# Designing a Binder for an Acidic, Greasy Patch on TsaE

The target is TsaE, a bacterial protein from Gammaproteobacteria that helps make a modified tRNA base. The binder is a 66-residue miniprotein. Every structure and outcome here is computed, not measured in a laboratory.

The site poses a mixed chemical problem. Acidic side chains (Glu73, Glu76, Asp92, Glu94, Glu95, Asp103) surround hydrophobic and aromatic ones (Leu71, Val72, Phe98, Met99, Tyr104). A target strand also offers its backbone for pairing. A binder must answer charge with charge, cover the greasy surface and keep its own strand in register.

Target sequence: MSYPETSFFANTPEETAILAQDLASAVSAESSTEAVIYLDGDLGAGKTTFSRYFIQSFGHTGSVKSPTYTLVEPYELSEVSIFHFDLYRLADPEELEFMGIRDYFGEGNIALVEWSEKGGQFLASPDLVISIEITSTGRQFSIQAKSAKGARILQNCKCA

Starting binder sequence: MSLEEYLKEYSDENAEIVKEIFKEFKELLGDNIEIDLSVFKGRIYAQAKSPSGKPRAAMVRELKER

This is the structural model for those sequences.
């Protein structure tokens, strides 16, 4: 049994924002807003750009940037906490235990995880995997559901 | 643990790394946080939590001098 997958092409950052807003709306429409979303792609592919628009769709008005040494940053919003993970500097998945990784997943929490392969089995299983490929004209997004919740989110997303 | 207490455990370049960790967490989260440090295989792992123990942020830095 496989979960659904969809594609979205973004010529501009504004089109990336449309995808991010549509996914945020679909997540918010769930009876429980918790979710685990992996963001795959090379350096510069647009993971942080997508994350910024997604976080902003929940009401965040400040900056969202890739920190130099910070592995997890919180965005504590009125109905949800969004935790933005950037695991680029992680050397060993076991290191996540020293950061209390398990407390970041579950009720009321949305995890956006960049460089998820660095975390191995210490990360919660994803509901969605978003892959971003750079093309000559823009960014090709592939969104793969990995759970029943992820499948519902994609089914309800206008971008699907 | 407070910055002053941690600085008793670290010297020279590593004390500066600890100061930078505290500064970055306070810039990110404000002063109402608890910071815990641990060391594993030459790296400092840092957690910031709310006073109630809710997780807020985490970072990693390389230690200097063995």
């Amino acid at each position: 049994m496989s979960y659904p997958e969809t594609s979205f092409f973004a010529n501009t950052p504004e089109e990336t924002a449309i995808l991010a807003q549509d996914l945020a709306s679909a997540v918010s429409a769930e009876s429980s807003t918790e979710a685990v979303i992996y963001l795959d792609g090379d350096l510069g592919a647009g993971k942080t750009t997508f994350s910024r628009y997604f976080i902003q769709s929940f009401g965040h008005t400040g900056s969202v940037k890739s920190p130099t040494y910070t592995l997890v940053e919180p965005y504590e919003l009125s109905e949800v906490s969004i935790f933005h993970f950037d695991l680029y500097r992680l050397a060993d998945p076991e290191e996540l235990e020293f950061m209390g990784i398990r407390d970041y997943f579950g009720e009321g929490n949305i995890a956006l995880v960049e460089w998820s392969e660095k975390g191995g089995q210490f990360l919660a299983s994803p509901d969605l995997v978003i892959s971003i490929e750079i093309t000559s004209t823009g960014r090709q997004f592939s969104i793969q559901a990995k759970s029943a919740k992820g499948a519902r989110i994609l089914q309800n997303c206008k971008c699907a | 643990m407070s910055l002053e207490e941690y600085l008793k455990e670290y010297s020279d370049e590593n004390a500066e790394i600890v100061k930078e960790i505290f500064k970055e967490f306070k810039e990110l989260l404000g002063d109402n946080i608890e910071i815990d440090l641990s060391v594993f295989k030459g790296r400092i792992y840092a957690q910031a939590k709310s006073p109630s123990g809710k997780p807020r942020a985490a970072m990693v830095r390389e230690l200097k001098e063995r």

Each round tests one or more mutations on the incumbent, the best design so far.

## Round 1: R43K

R43K changes Arg43, on the binder's second strand, to lysine. The variant is inferior by the score, and the starting design remains the incumbent. Arg43 forms a salt bridge with target Glu95 and its side chain hydrogen-bonds to the backbone of Arg89. Lys43 keeps only the salt bridge. Lysine has fewer hydrogen-bonding groups, which probably explains the lost second contact.

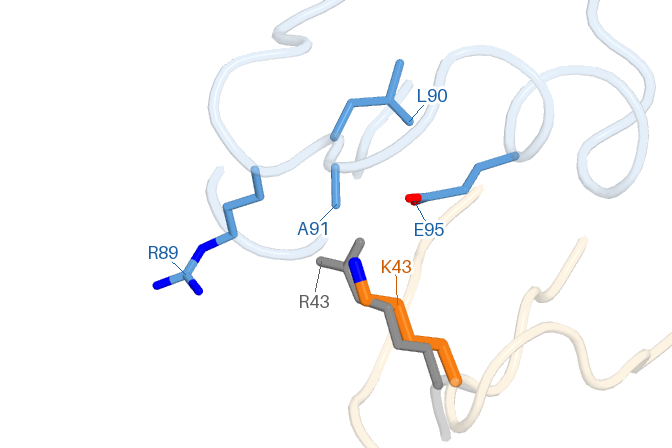
Binder mutation R43K near target Arg89, Leu90, Ala91 and Glu95, with the old side chain gray, the new one orange and the target blue. Each close-up shows one of several predicted models, with close polar atoms joined by dashes; the description keeps to bonds found in a majority of the models.

## Round 2: D12E

D12E lengthens an acidic side chain on a binder helix. It is predicted to be neutral, so the incumbent stays. Neither Asp12 nor Glu12 makes a steady contact with the target, and the negative charge is unchanged. A small change away from the interface plausibly has little to alter.

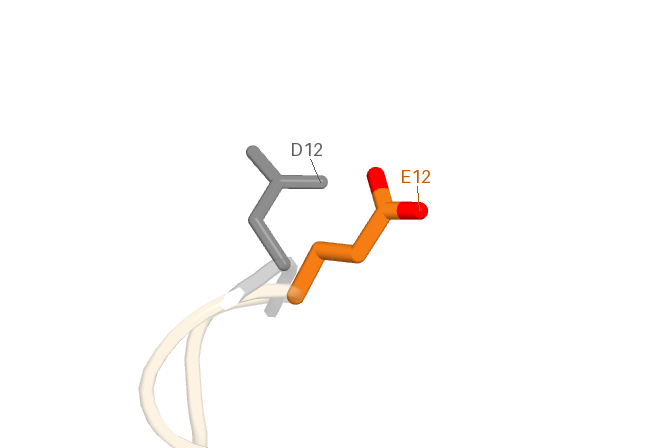
Binder mutation D12E, with no target residue close enough to be drawn.

## Round 3: A58Q

On the third strand, A58Q replaces a small side chain with a longer, polar one. The change is computed to be unfavorable; the incumbent holds. Ala58 pairs backbone to backbone with target Leu71 and Val72 and touches Val72 and Met99. Gln58 retains only the Val72 contact. Elsewhere, Leu28, Leu29 and Arg43 each lose a contact, though Gln47 gains a hydrogen bond to Tyr104. The likely problem is glutamine's bulk where the strands meet.

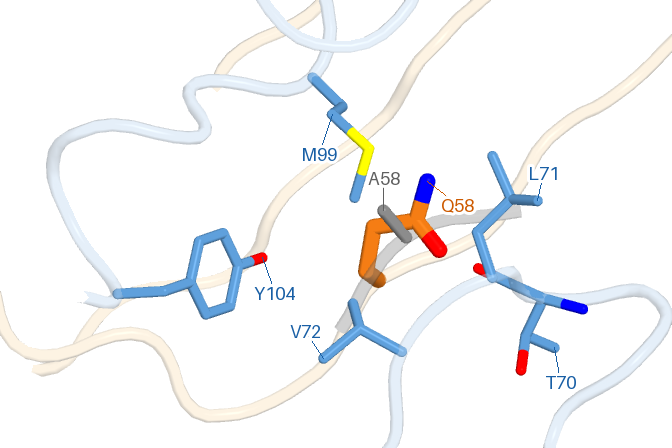
Binder mutation A58Q beside target Thr70, Leu71, Val72, Met99 and Tyr104.

## Round 4: K54T

K54T shortens a loop side chain and removes its positive charge. It is predicted to diminish binding, and the incumbent is kept. Lys54 makes only a marginal contact with target Ser81, and Thr54 makes none. Binder Gln47 also loses its hydrogen bond to the backbone of Phe98. Threonine's shorter reach may explain the first loss; the contacts don't explain the second.

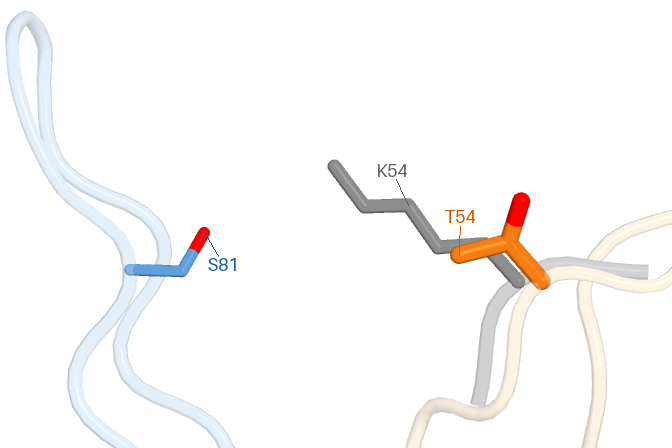
Binder mutation K54T near target Ser81.

## Round 5: K54E, A57K and R61L

This round combines K54E in the loop with A57K and R61L on the third strand. The result is a large predicted loss, so the incumbent is unchanged. Before the change, Arg61 rests against target Tyr69, while Lys54 and Ala57 sit at the margins of the site. The model finds no trustworthy placement for the variant, so its new contacts cannot be read. Glu54 would put negative charge near an acidic surface, a possible contributor, but the three effects cannot be separated.

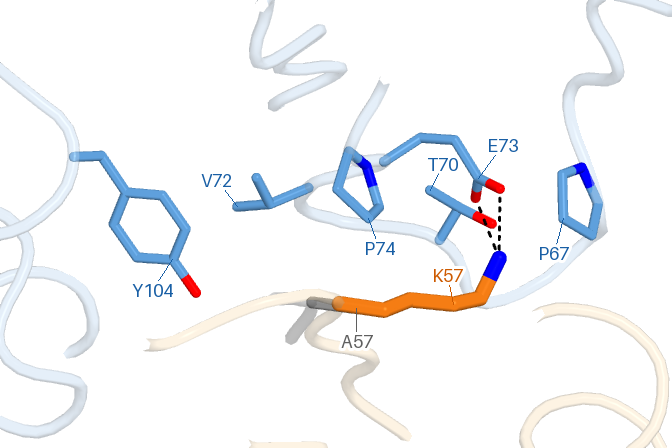
Binder mutation A57K near target Pro67, Thr70, Val72, Glu73, Pro74 and Tyr104.

## Round 6: Y45V

Y45V, on the second strand, swaps a large aromatic side chain for a compact hydrophobic one. The variant is far superior by the score and becomes the new incumbent. Tyr45 hydrogen-bonds to target Glu95 and touches Glu95 and Phe98. Val45 gives up that hydrogen bond but touches Glu95, Phe98 and Met99. Nearby, Ser38 now meets Phe98, Phe40 meets Asp92 and Val60 meets Arg89. Valine's purely hydrophobic character probably suits Phe98 and Met99 better.

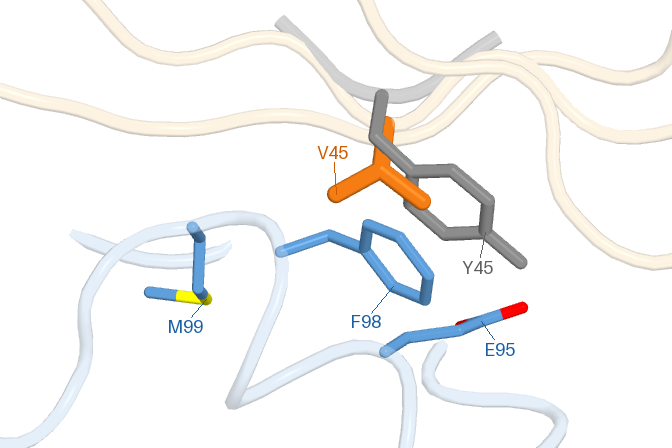
Binder mutation Y45V against target Glu95, Phe98 and Met99.

## Round 7: V60A

V60A trims a hydrophobic side chain on the third strand. It is predicted to be neutral, and the Y45V design remains the incumbent. Val60 touches target Leu71 and Arg89 while its backbone pairs with Tyr69. Ala60 keeps the backbone pairing but loses both side-chain contacts, as its smaller size would suggest. Val45 also loses Met99. The contacts don't explain why these losses cost so little.

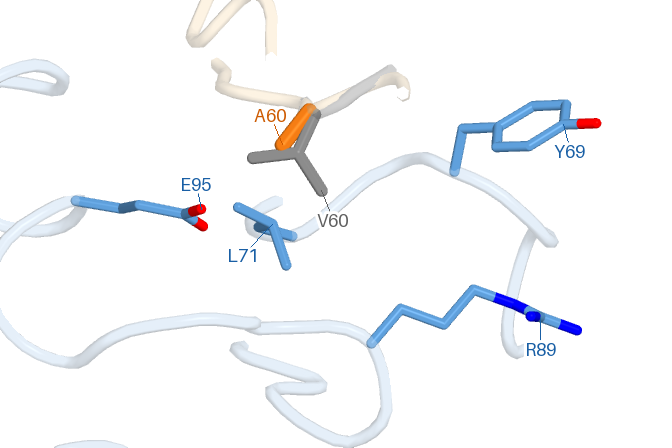
Binder mutation V60A near target Tyr69, Leu71, Arg89 and Glu95.

## Round 8: V45R, Q47F and P55L

Here V45R and Q47F alter the second strand, and P55L alters a loop. Together they are computed to be highly unfavorable, and the incumbent stays. They replace Val45 on Phe98 and Met99, Gln47 on Met99 and the Phe98 backbone, and Pro55 on Asp103 and Tyr104. No reliable bound arrangement emerges. Placing a charged Arg45 against greasy residues is a plausible liability, but no single mutation can be blamed.

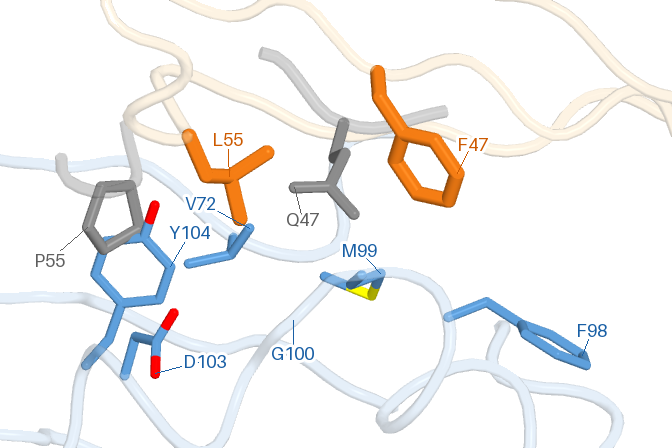
Binder mutations P55L and Q47F near target Val72, Phe98, Met99, Gly100, Asp103 and Tyr104.

## Round 9: M1R, L28M and K49R

M1R changes the binder's first residue, L28M a helix position and K49R the second strand. The combination is predicted to boost binding, a plain gain, and becomes the new incumbent. Residue 1 has no steady target contact before or after, and residue 28 stays against Glu73. The clearest difference is Arg49, which forms a salt bridge with Asp103 where Lys49 has no steady contact. Lys54 also gains a hydrogen bond to Ser81. Arginine's longer side chain may help it reach Asp103, though the gain belongs to the set.

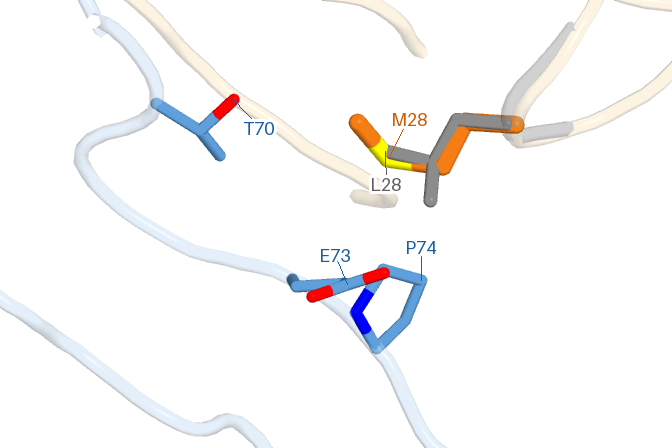
Binder mutation L28M near target Thr70, Glu73 and Pro74.

## Round 10: R43M, P55G and A57K

R43M removes a charge from the second strand, P55G strips a loop side chain, and A57K adds a charge to the third strand. A large predicted loss follows, leaving the Round 9 design in place. In that incumbent, Arg43 bonds to the Arg89 backbone, touches Ala91 and pairs with Glu95, while Pro55 covers Asp103 and Tyr104. The variant yields no dependable pose. Methionine cannot replace arginine's charge, one likely cost among three entangled changes.

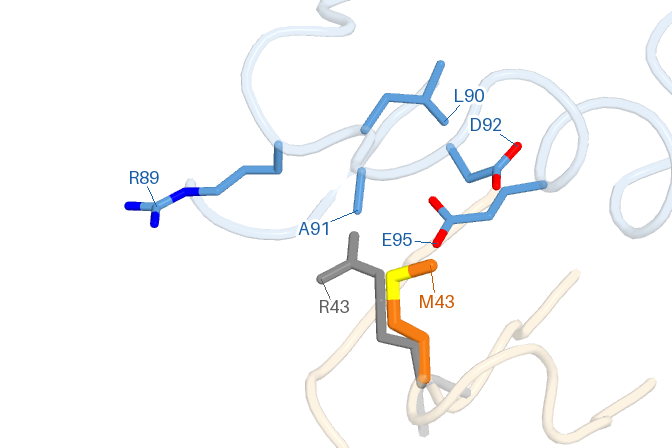
Binder mutation R43M, laid onto the earlier design's pose, near target Arg89, Leu90, Ala91, Asp92 and Glu95.

## Round 11: M28L, R43N and R61I

M28L acts on the helix, R43N on the second strand and R61I on the third. The trio is predicted to be deleterious, by a plain margin; the incumbent holds. Leu28 still touches Glu73, and Ile61 still touches Tyr69. Asn43, however, has only a hydrogen bond to Glu95 in place of arginine's fuller set of contacts. Backbone pairing by Ala58 with Val72 and by Val60 with Tyr69 also disappears. Losing the charge at 43 probably contributes, but the test does not isolate it.

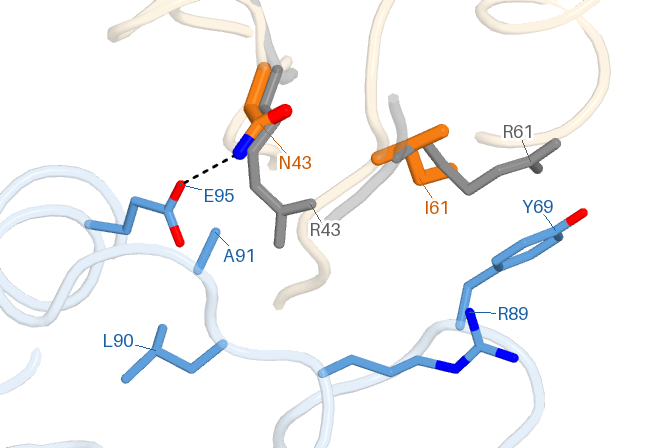
Binder mutations R43N and R61I near target Tyr69, Arg89, Leu90, Ala91 and Glu95.

## Round 12: F40K, A58L and R61F

F40K puts a charge on the first strand, while A58L and R61F enlarge or reshape side chains on the third. By the score the variant is far inferior, and the incumbent is retained. Phe40 touches Asp92, Glu94, Glu95 and Phe98; Ala58 pairs with Leu71 and Val72; Arg61 lies on Tyr69. None of these contacts can be traced in the variant, whose pose is uncertain. Leucine's added bulk at 58 may disturb the strand pairing, but the cause remains shared.

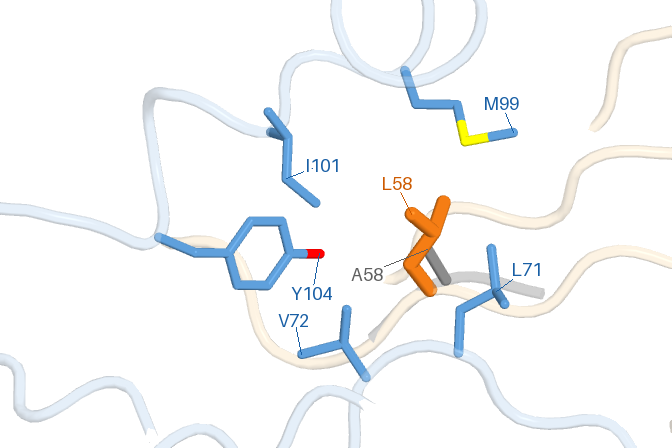
Binder mutation A58L near target Leu71, Val72, Met99, Ile101 and Tyr104.

## Round 13: M28F, R43Y and M59Y

All three mutations introduce aromatic rings: M28F on the helix, R43Y on the second strand and M59Y on the third. They are predicted to be strongly deleterious together, so the incumbent stays. Met28 touches Glu73, and Met59 lies only at the edge of the Tyr69 to Leu71 stretch. Arg43 has the most to lose, since tyrosine lacks the positive charge that pairs with Glu95. That is a reasonable partial explanation, but the model offers no firm pose to test it.

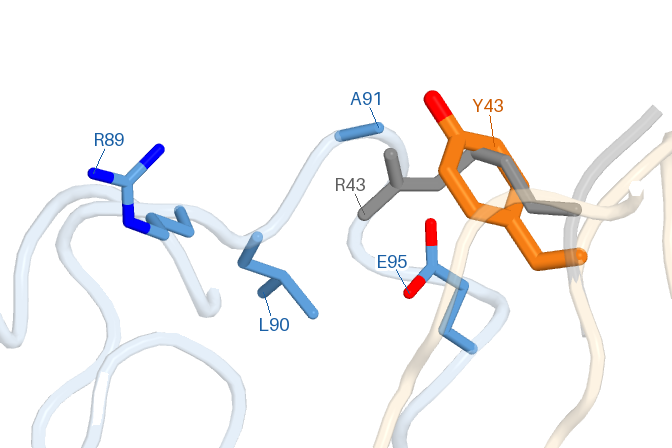
Binder mutation R43Y near target Arg89, Leu90, Ala91 and Glu95.

## Round 14: L29K, R49Y and R61Y

L29K adds a charge to the helix; R49Y and R61Y replace arginines on the second and third strands. The set is computed to be highly unfavorable, and the incumbent remains. Lys29 still touches Pro74 and Tyr61 still touches Tyr69, but Tyr49 has no steady contact where Arg49 pairs with Asp103. Lys54 loses both its salt bridge with Glu76 and its hydrogen bond to Ser81. The missing charge at 49 plausibly hurts, without accounting for the whole loss.

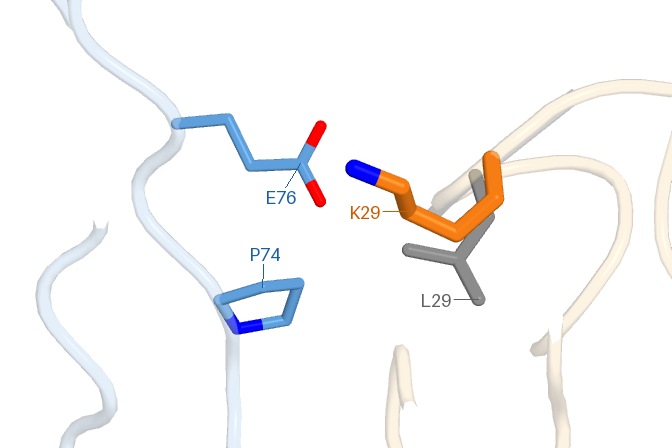
Binder mutation L29K near target Pro74 and Glu76.

## Round 15: M28Q, R43N and P55M

M28Q makes a helix position polar, R43N shortens a second-strand side chain and P55M changes the loop. Again the predicted loss is large, and the incumbent is kept. Gln28 exchanges contact with Glu73 for a hydrogen bond to Thr70. Asn43 hydrogen-bonds to Glu95 but loses arginine's salt bridge and its link to Arg89. Met55 touches Tyr104 but not Asp103. A new salt bridge from Lys41 to Glu94 does not rescue the design. Loss of positive charge at 43 is a likely factor, not a proven one.

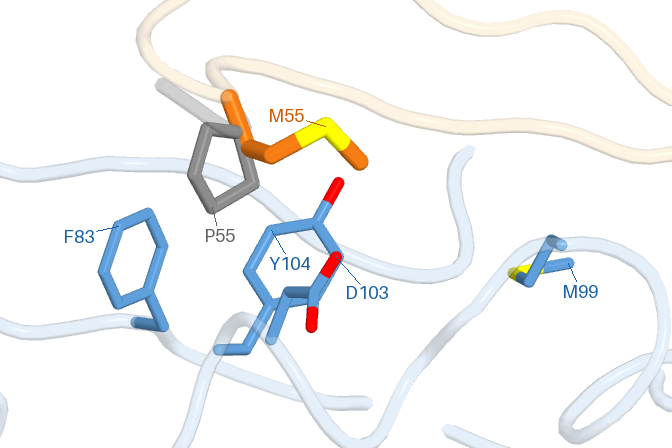
Binder mutation P55M near target Phe83, Met99, Asp103 and Tyr104.

## Round 16: R43P, Q47R and V60N

R43P and Q47R change the second strand, and V60N makes a third-strand position polar. Binding is predicted to diminish greatly, and the incumbent stands. The originals are Arg43 at Arg89, Ala91 and Glu95, Gln47 at Phe98 and Met99, and Val60 at Tyr69, Leu71 and Arg89. The variant has no reliable pose. Proline cannot supply arginine's charge and commonly disrupts strands, so R43P is a plausible liability within the group.

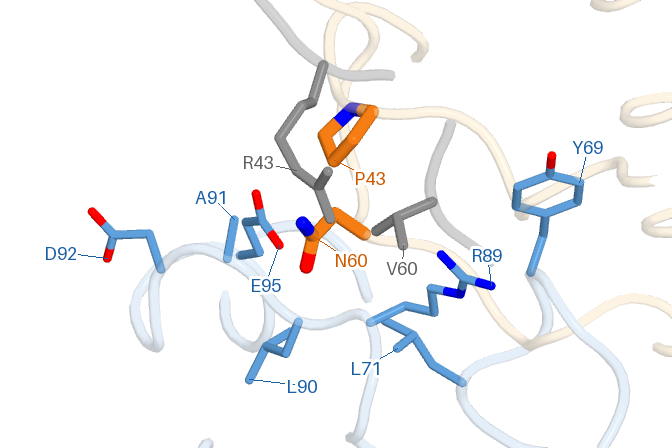
Binder mutations R43P and V60N, laid onto the earlier design's pose, near target Tyr69, Leu71, Arg89, Leu90, Ala91, Asp92 and Glu95.

## The best design and what this target wants

The overall best is the Round 9 design, which carries Y45V, M1R, L28M and K49R. It is predicted to be far superior to the start, with a confident modelled interface.

Final binder sequence: RSLEEYLKEYSDENAEIVKEIFKEFKEMLGDNIEIDLSVFKGRIVAQARSPSGKPRAAMVRELKER

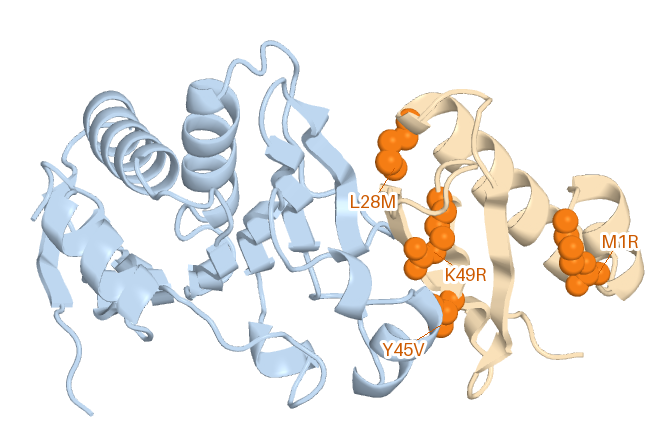
The whole final complex, with the target pale blue, the binder pale orange and the side chains that differ from the start shown as orange spheres.

The predictions favor arginine at binder position 43, facing Glu95 and the Arg89 backbone. Lysine alone is worse there, and every other replacement appears in a losing combination. At 45, they favor compact, hydrophobic valine against Phe98 and Met99; this is the clearest single gain. Arginine at 49 looks useful for Asp103, although its benefit is never isolated.

Small alanine suits 58, where the strand pairs with Leu71 and Val72: glutamine alone is worse, and leucine falls within a losing set. Lysine at 54 is preferred over threonine, and its positive charge suits Glu76. Position 60 tolerates alanine, while asparagine is tested only in a losing group.

Support is more tentative for Phe40 near Phe98, Gln47 at the Phe98 backbone and Pro55 beside Asp103 and Tyr104, because their replacements come only in losing combinations. Position 28 accepts leucine or methionine beside Glu73, with no clear preference between them. Overall, the predictions favor positive charge opposite the acidic residues, compact hydrophobic contact with Phe98 and Met99, and little bulk where the strands pair. They advise against giving up Arg43 or crowding Ala58.